# Fitting a minibinder to a bacterial nucleotidyltransferase domain

The binder covers a varied stretch of its target, a bacterial nucleotidyltransferase domain-containing protein. Helices, strands and loops together present a cluster of aspartates, several arginines, and a run of aromatic and aliphatic side chains.

The target sequence: MQAVAAVTDDQLEAITKAIRCASDPVGVVLFGSQVSGRVDRDSDIDLLIVEQEPFSRHRSRRKRIADIRRRLPKIGIPYDVLLYATEEVDRWRDARNHVIARALREGRVLYGEGA

The starting design, a helical minibinder of 94 residues: SELARLIDAYVDSDDPDERRRLYERIQSILARDPRAVVEFVRQARRLPRSRRGRRLVRRLARLVQRVDADPGDEEAWDELHFLAFKALQELEAQ

The two are predicted to dock like this:
Amino acid sequence: MQAVAAVTDDQLEAITKAIRCASDPVGVVLFGSQVSGRVDRDSDIDLLIVEQEPFSRHRSRRKRIADIRRRLPKIGIPYDVLLYATEEVDRWRDARNHVIARALREGRVLYGEGA
Amino acid sequence: SELARLIDAYVDSDDPDERRRLYERIQSILARDPRAVVEFVRQARRLPRSRRGRRLVRRLARLVQRVDADPGDEEAWDELHFLAFKALQELEAQ
Repeated sequence: MQAVAAVTDDQLEAITKAIRCASDPVGVVLFGSQVSGRVDRDSDIDLLIVEQEPFSRHRSRRKRIADIRRRLPKIGIPYDVLLYATEEVDRWRDARNHVIARALREGRVLYGEGA
Repeated sequence: SELARLIDAYVDSDDPDERRRLYERIQSILARDPRAVVEFVRQARRLPRSRRGRRLVRRLARLVQRVDADPGDEEAWDELHFLAFKALQELEAQ
């Protein structure tokens, strides 16, 4: 029963494992309300996932997000999956208003490199 | 507006390379112009019609009301930016 949308450390471990099975991430960062502690019934699990290979007509961001979502454990809290390539992280990490910069500044690294 | 035209072109494009270029331009505007976030919300009809997309639209609309009522509400502005990028990622995932 997950009416209160706070994720546990065991759930975060399972999430990280699922992402690593679905992809070869450079990094996985939890951010948003699950890190700030302002969790309510509308809170999501906000995930920044970074993969090395850029997206192209041969490597669809849409398809990759769908693959990752299918593997995520069903824990009763909705996921927001924000998937970026390393080149996009390098481009935006210093842009204060970009979600990548916010996630790297405020997030909790679950796997790999956050910065 | 330029943002509205870019979003329309992005939603209507079937070419992955064109979509990628438009996505980058939209991101650049959102990152550099805080007021562009309000315009992004006004294009809500182009957001995905999925349950997630509709939920994001409602949340964005409430945040726009908050910043209209109190332009100095830094928390509301920060959240509006955050949700705008989530909405953009949701469009990309469609």

Every structure and outcome here is computed, and none has been measured. Each trial makes one or more substitutions in the parent sequence, the best design up to that point.

## Helix 2 and the target's W92 and H98

Q: Do P16→D, A31→V and R52→L reduce the binder's affinity for the target?

A: No, predicted affinity rises sharply, and all three enter the parent sequence. On binder helix 2, V31 keeps alanine's contacts with target W92 and H98 and adds A95, though a backbone hydrogen bond to N97 goes. Binder D16 rests against target R57, as the proline does.

In a binder loop, L52 gives up arginine's salt bridge to target D80 but also removes a positive charge beside target R69. Fuller packing and less repulsion may both help, but this trial cannot separate them.

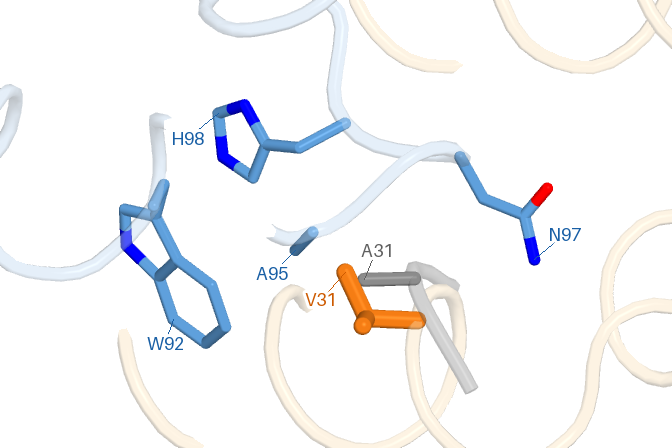
A31→V, with the old side chain in gray, the new one in orange, and target W92, A95, N97 and H98 in blue. Here and below, any dashes link polar atoms that lie close in one sampled model; the discussion ignores those that don't recur across predictions.

Q: Could D17→W, E24→L and F85→N give the binder a tighter hold?

A: No, the predicted hold is far looser, and the binder cannot be placed reliably. In the parent sequence, F85 on helix 5 lies against target H98 and V99, E24 pairs with target R91, and D17 grazes target R57. Trading the phenyl ring for a small polar group is a plausible cause, though the other substitutions may contribute.

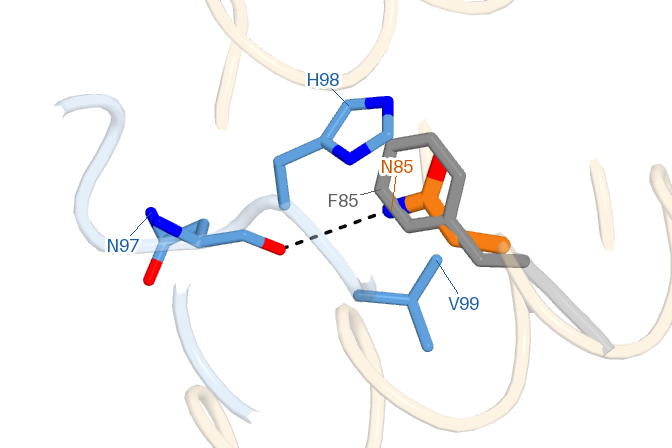
F85→N with target N97, H98 and V99.

## Along helix 5

Q: Does E79→A cost us anything in binding?

A: No, it gains predicted binding, and A79 joins the parent sequence. Alanine surrenders a salt bridge to target R102, and binder K86 loses its bridges to target D44 and D46. Meanwhile, binder D16 and V31 gain hydrogen bonds to target R57 and N97, respectively. These contacts do not clearly explain the gain; alanine's preference for helices may play a part.

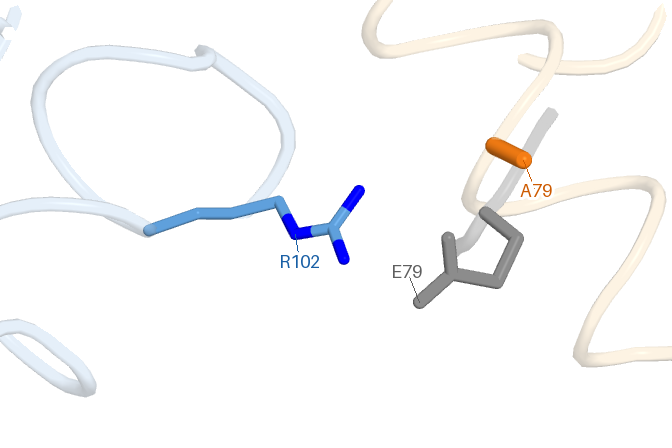
E79→A beside target R102.

Q: Do D8→E and Q89→D strengthen or weaken the complex?

A: They greatly weaken the modelled complex and are dropped. Binder position 8 has no lasting contact either way. Binder Q89 lies against target R61, L82 and Y84 and hydrogen-bonds to the L83 backbone. Aspartate keeps only the L82 packing and adds a hydrogen bond to Y84. A short, charged side chain probably suits this partly nonpolar site poorly.

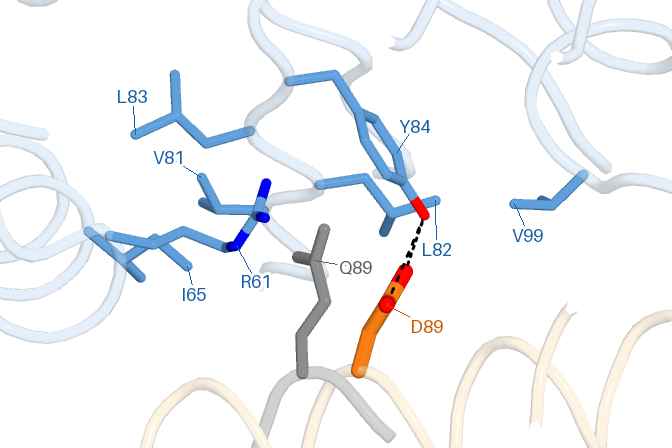
Q89→D among target R61, L82, L83 and Y84.

## Around the target's N97 and R102

Q: Do Q27→Y, V31→N and P34→E reduce affinity?

A: Yes, predicted affinity falls steeply, so the parent sequence stands. Binder Y27 still touches target W92 and H98 but lacks glutamine's hydrogen bond to H98. Binder N31 hydrogen-bonds to target N97 but loses valine's packing, and E34 loses proline's faint contact with that same residue. The binder shifts, perhaps because its fit against the aromatic patch is disrupted.

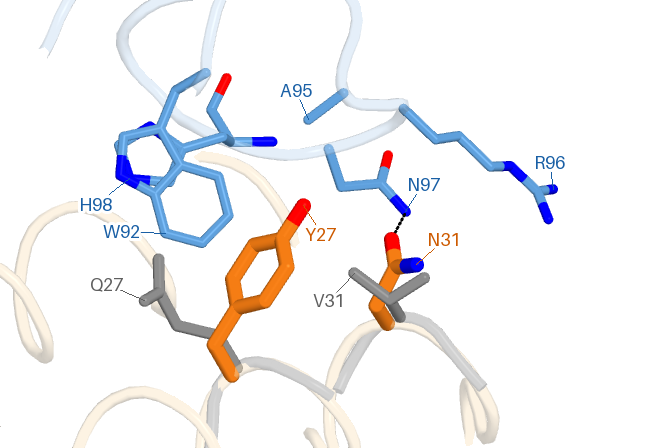
Q27→Y and V31→N near target W92, N97 and H98, with the old binder laid onto the new pose.

Q: Could D78→S tighten the hold?

A: No, the computed hold stays similar, and D78 remains. On helix 5, serine replaces a salt bridge to target R102 with a hydrogen bond, suggesting that a negative charge is optional here.

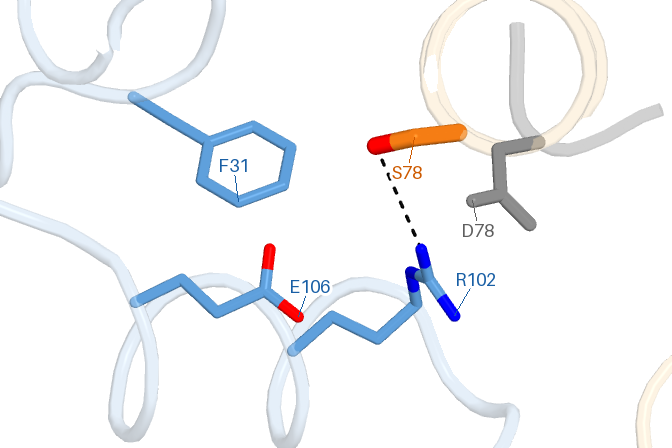
D78→S with target F31, R102 and E106.

## The target's R91 and the strand around L82

Q: Do E24→D and E90→Y cost any binding?

A: Yes, predicted binding is lost, and neither is kept. Both glutamates only brush the target in the parent sequence. Binder D24 now forms a salt bridge with target R91, while Y90 meets target I65 and hydrogen-bonds to the V81 backbone. These added contacts leave the loss unexplained.

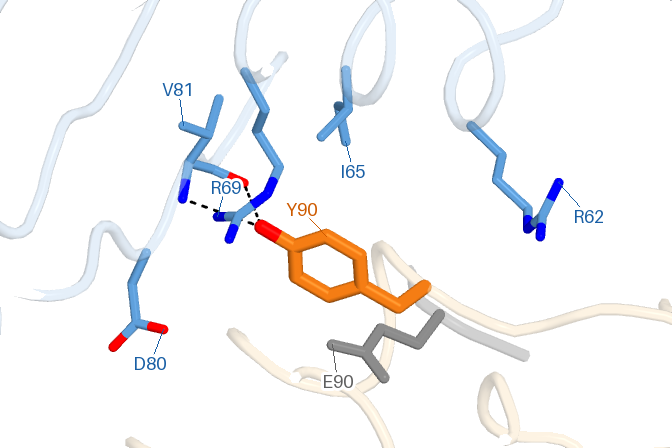
E90→Y near target R62, I65 and V81.

Q: Does Q89→V strengthen or weaken the complex?

A: It weakens the predicted complex and is set aside. Valine touches target L82 but loses glutamine's packing with R61 and Y84, and its side chain cannot hydrogen-bond to the L83 backbone. This lone substitution suggests that the site needs more than a small hydrophobic group.

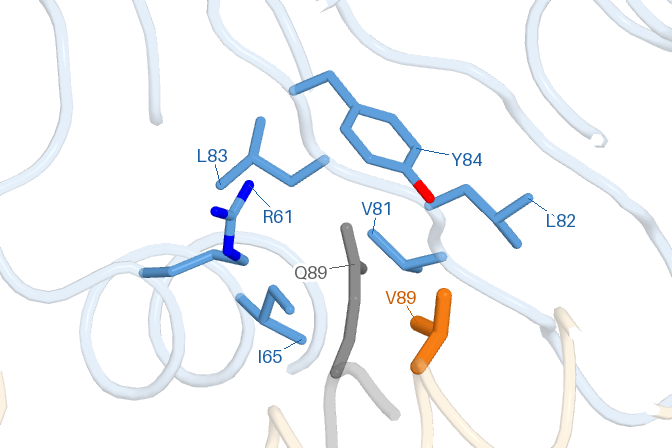
Q89→V among target R61, L82, L83 and Y84.

Q: Does S28→V reduce affinity?

A: No, predicted affinity seems steady, and S28 stays. Either side chain on helix 2 only skims target R91 and W92, so the extra nonpolar surface probably finds little to cover.

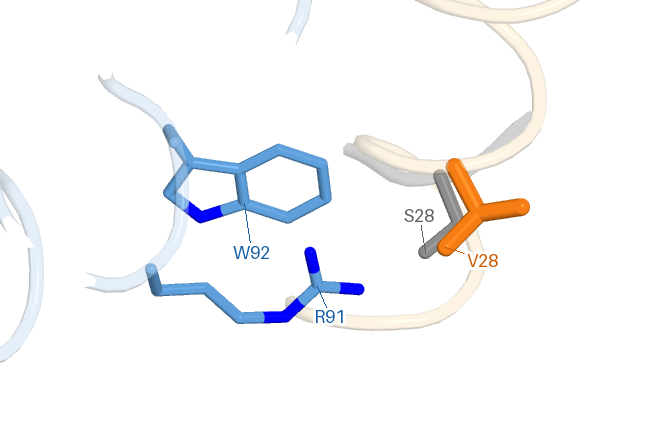
S28→V beside target R91 and W92.

Q: Could Y23→F and Q89→N give a tighter hold?

A: Yes, the modelled hold is tighter, and both pass into the parent sequence. Without the hydroxyl, binder F23 keeps its contact with target R61 and adds Y84. Binder N89 loses the contacts with target R61 and L83, but still lies against L82 and Y84 and now hydrogen-bonds to Y84.

The binder also shifts, pairing its D16 with target R62 and bringing its D17 to the target R57 backbone. Neither substitution can take sole credit, although a neutral amide at binder position 89 appears to suit the site better than aspartate or valine.

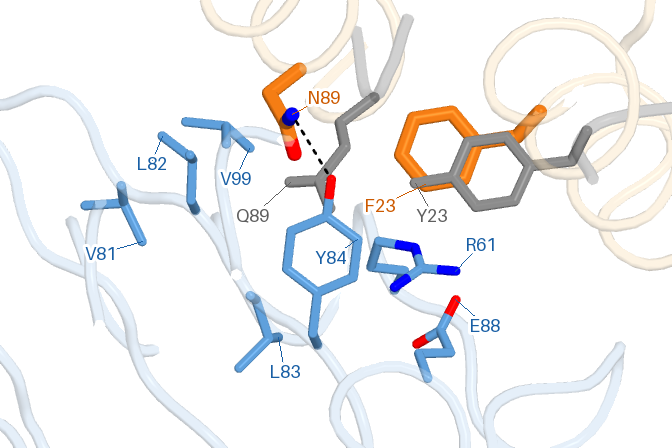
Q89→N and Y23→F around target R61, L82 and Y84.

## The target's aspartate cluster

Q: Do L22→A, S28→V and K86→R cost us binding?

A: Yes, computed binding drops, and the parent sequence is unchanged. Binder K86, on helix 5, bridges target D44, D46 and D80. In a shifted pose, arginine keeps only the D80 bridge, touches L82 and sits near the target's positive R69. Binder V28 settles against target W92, while position 22 has no stable contact before or after. Poorer charge pairing is a likely contributor.

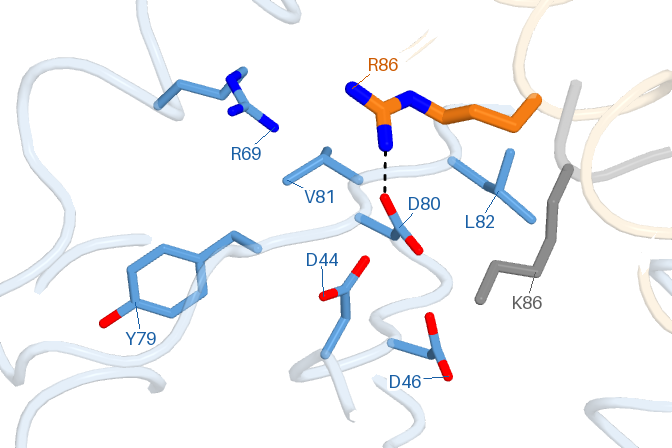
K86→R with target D44, D46, R69 and D80.

Q: Do L22→A, K86→R and E92→T strengthen or weaken the complex?

A: They weaken it in the prediction and are discarded. The binder shifts, and its R86 again keeps only the bridge to target D80 while approaching R69. Binder T92 touches target R62 but forfeits glutamate's salt bridge to R61. Shrinking binder L22 might also disturb the binder's own packing.

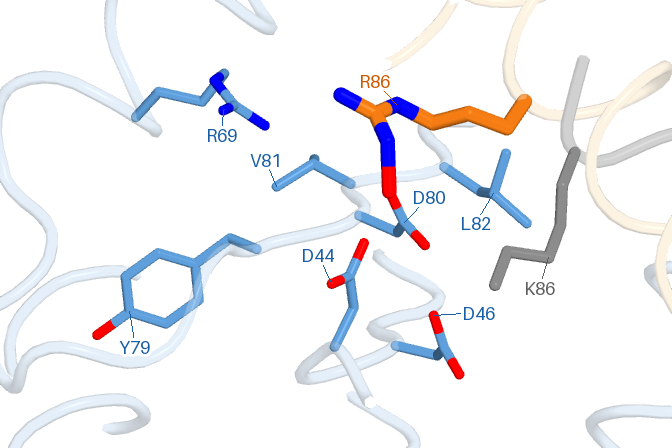
K86→R among target D44, D46, R69 and D80.

Q: Do D16→V, E24→Q and F82→Y reduce affinity?

A: Yes, affinity is predicted to decrease, and none is retained. Binder Y82 preserves the ring's contacts with target F31, V99 and R102 and adds a hydrogen bond to D46. However, binder V16 and Q24 exchange salt bridges to target R62 and R91 for packing contacts. Losing those charges may outweigh the new bond, though the hydroxyl could itself be unwelcome.

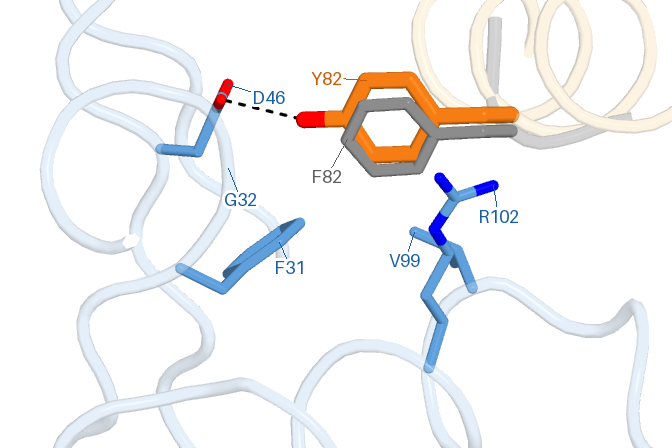
F82→Y with target F31, D46, V99 and R102.

Q: Could K86→R and E92→T tighten the hold on their own?

A: No, the expected hold is looser, so the parent sequence stands. Binder R86 bridges target D44 and D80 but misses D46, and T92 touches target R61 without a salt bridge. The pair thus does harm even with binder L22 intact, plausibly through lost charge pairs, but each substitution's share is unknown.

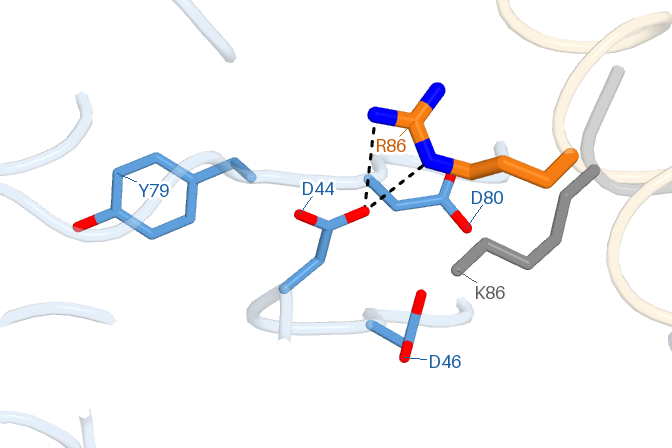
K86→R beside target D44, D46 and D80.

## The edges of the interface

Q: Do D17→N, R19→H and F23→G cost anything in binding?

A: Yes, predicted binding is lost, and all three are left behind. The binder moves, and none of the new residues keeps a steady contact. Binder D17's salt bridge to target R57 disappears, as does F23's packing against target R61 and Y84. Glycine may also destabilize helix 2. Removing binder R19's charge from beside target R62 apparently cannot compensate.

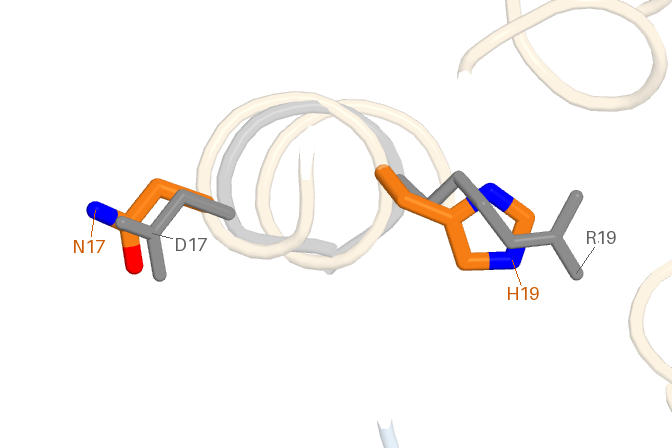
D17→N and R19→H, with the old binder laid onto the new pose and no target residue close enough to draw.

Q: Do R20→K and D78→Y strengthen or weaken the complex?

A: They do neither in the prediction and are not adopted. Binder K20 keeps the hydrogen bond to the target F55 backbone and adds a salt bridge to E87. Binder Y78 retains a backbone hydrogen bond to target R102, leans on that residue, and hydrogen-bonds to R105 and E106. Such polar contacts may do little more than replace contacts with water.

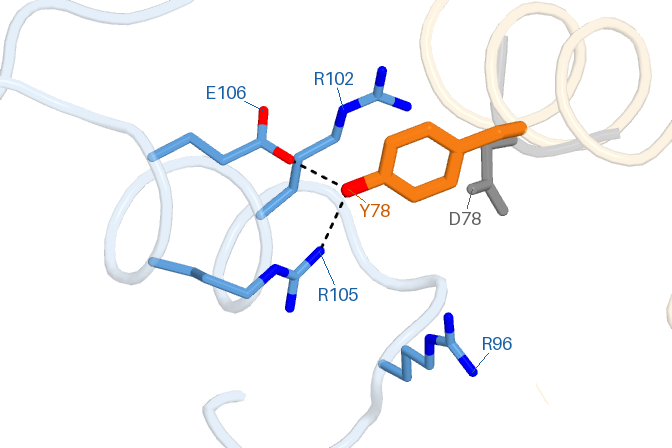
D78→Y near target R102, R105 and E106.

Q: Does R55→T reduce affinity?

A: No, modelled affinity seems steady, and R55 remains. This arginine on binder helix 4 forms a salt bridge with target D42, which threonine hardly reaches. That bridge appears dispensable.

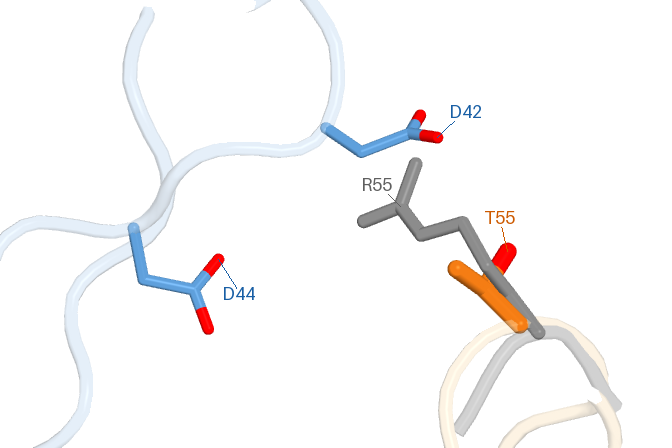
R55→T beside target D42 and D44.

## What this target wants from a binder

The best design carries P16→D, Y23→F, A31→V, R52→L, E79→A and Q89→N. It is predicted to bind far better than the start, with a confidently modelled interface.

Its sequence: SELARLIDAYVDSDDDDERRRLFERIQSILVRDPRAVVEFVRQARRLPRSRLGRRLVRRLARLVQRVDADPGDEEAWDALHFLAFKALNELEAQ

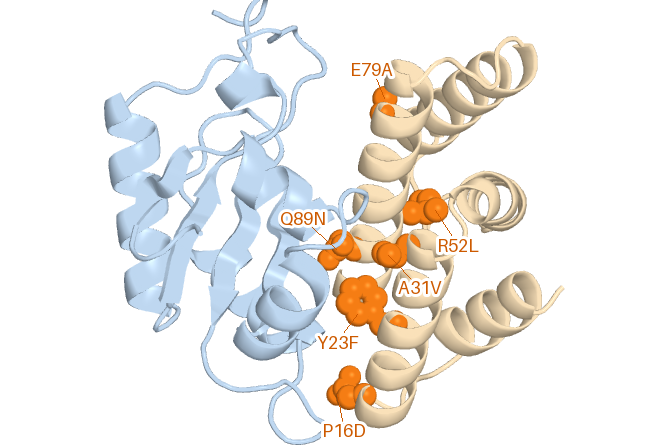
The whole final complex, with the target in pale blue, the binder in pale orange, and side chains that differ from the start as orange spheres.

The predictions favor an interface carried by binder helices 2 and 5. Nonpolar side chains supply much of the packing: F23 against target R61 and Y84, V31 against target W92, and F82 and F85 around target V99. Neutral amides at binder positions 27 and 89 combine packing with hydrogen bonds.

Around these, the favored design places acids at positions 16, 17, 24 and 92 opposite target arginines, and lysine at 86 in the target's aspartate cluster. Most of these preferences are inferred from grouped substitutions. Single substitutions suggest that the salt bridges from binder positions 55 and 78 are optional, and that alanine beats glutamate at 79.

The predictions argue against aspartate or valine at binder position 89 and, less directly, against arginine at 86 or removing the nonpolar side chains at 23, 31 and 85. They also caution against adding contacts for their own sake, since several designs gain hydrogen bonds or salt bridges and fare no better.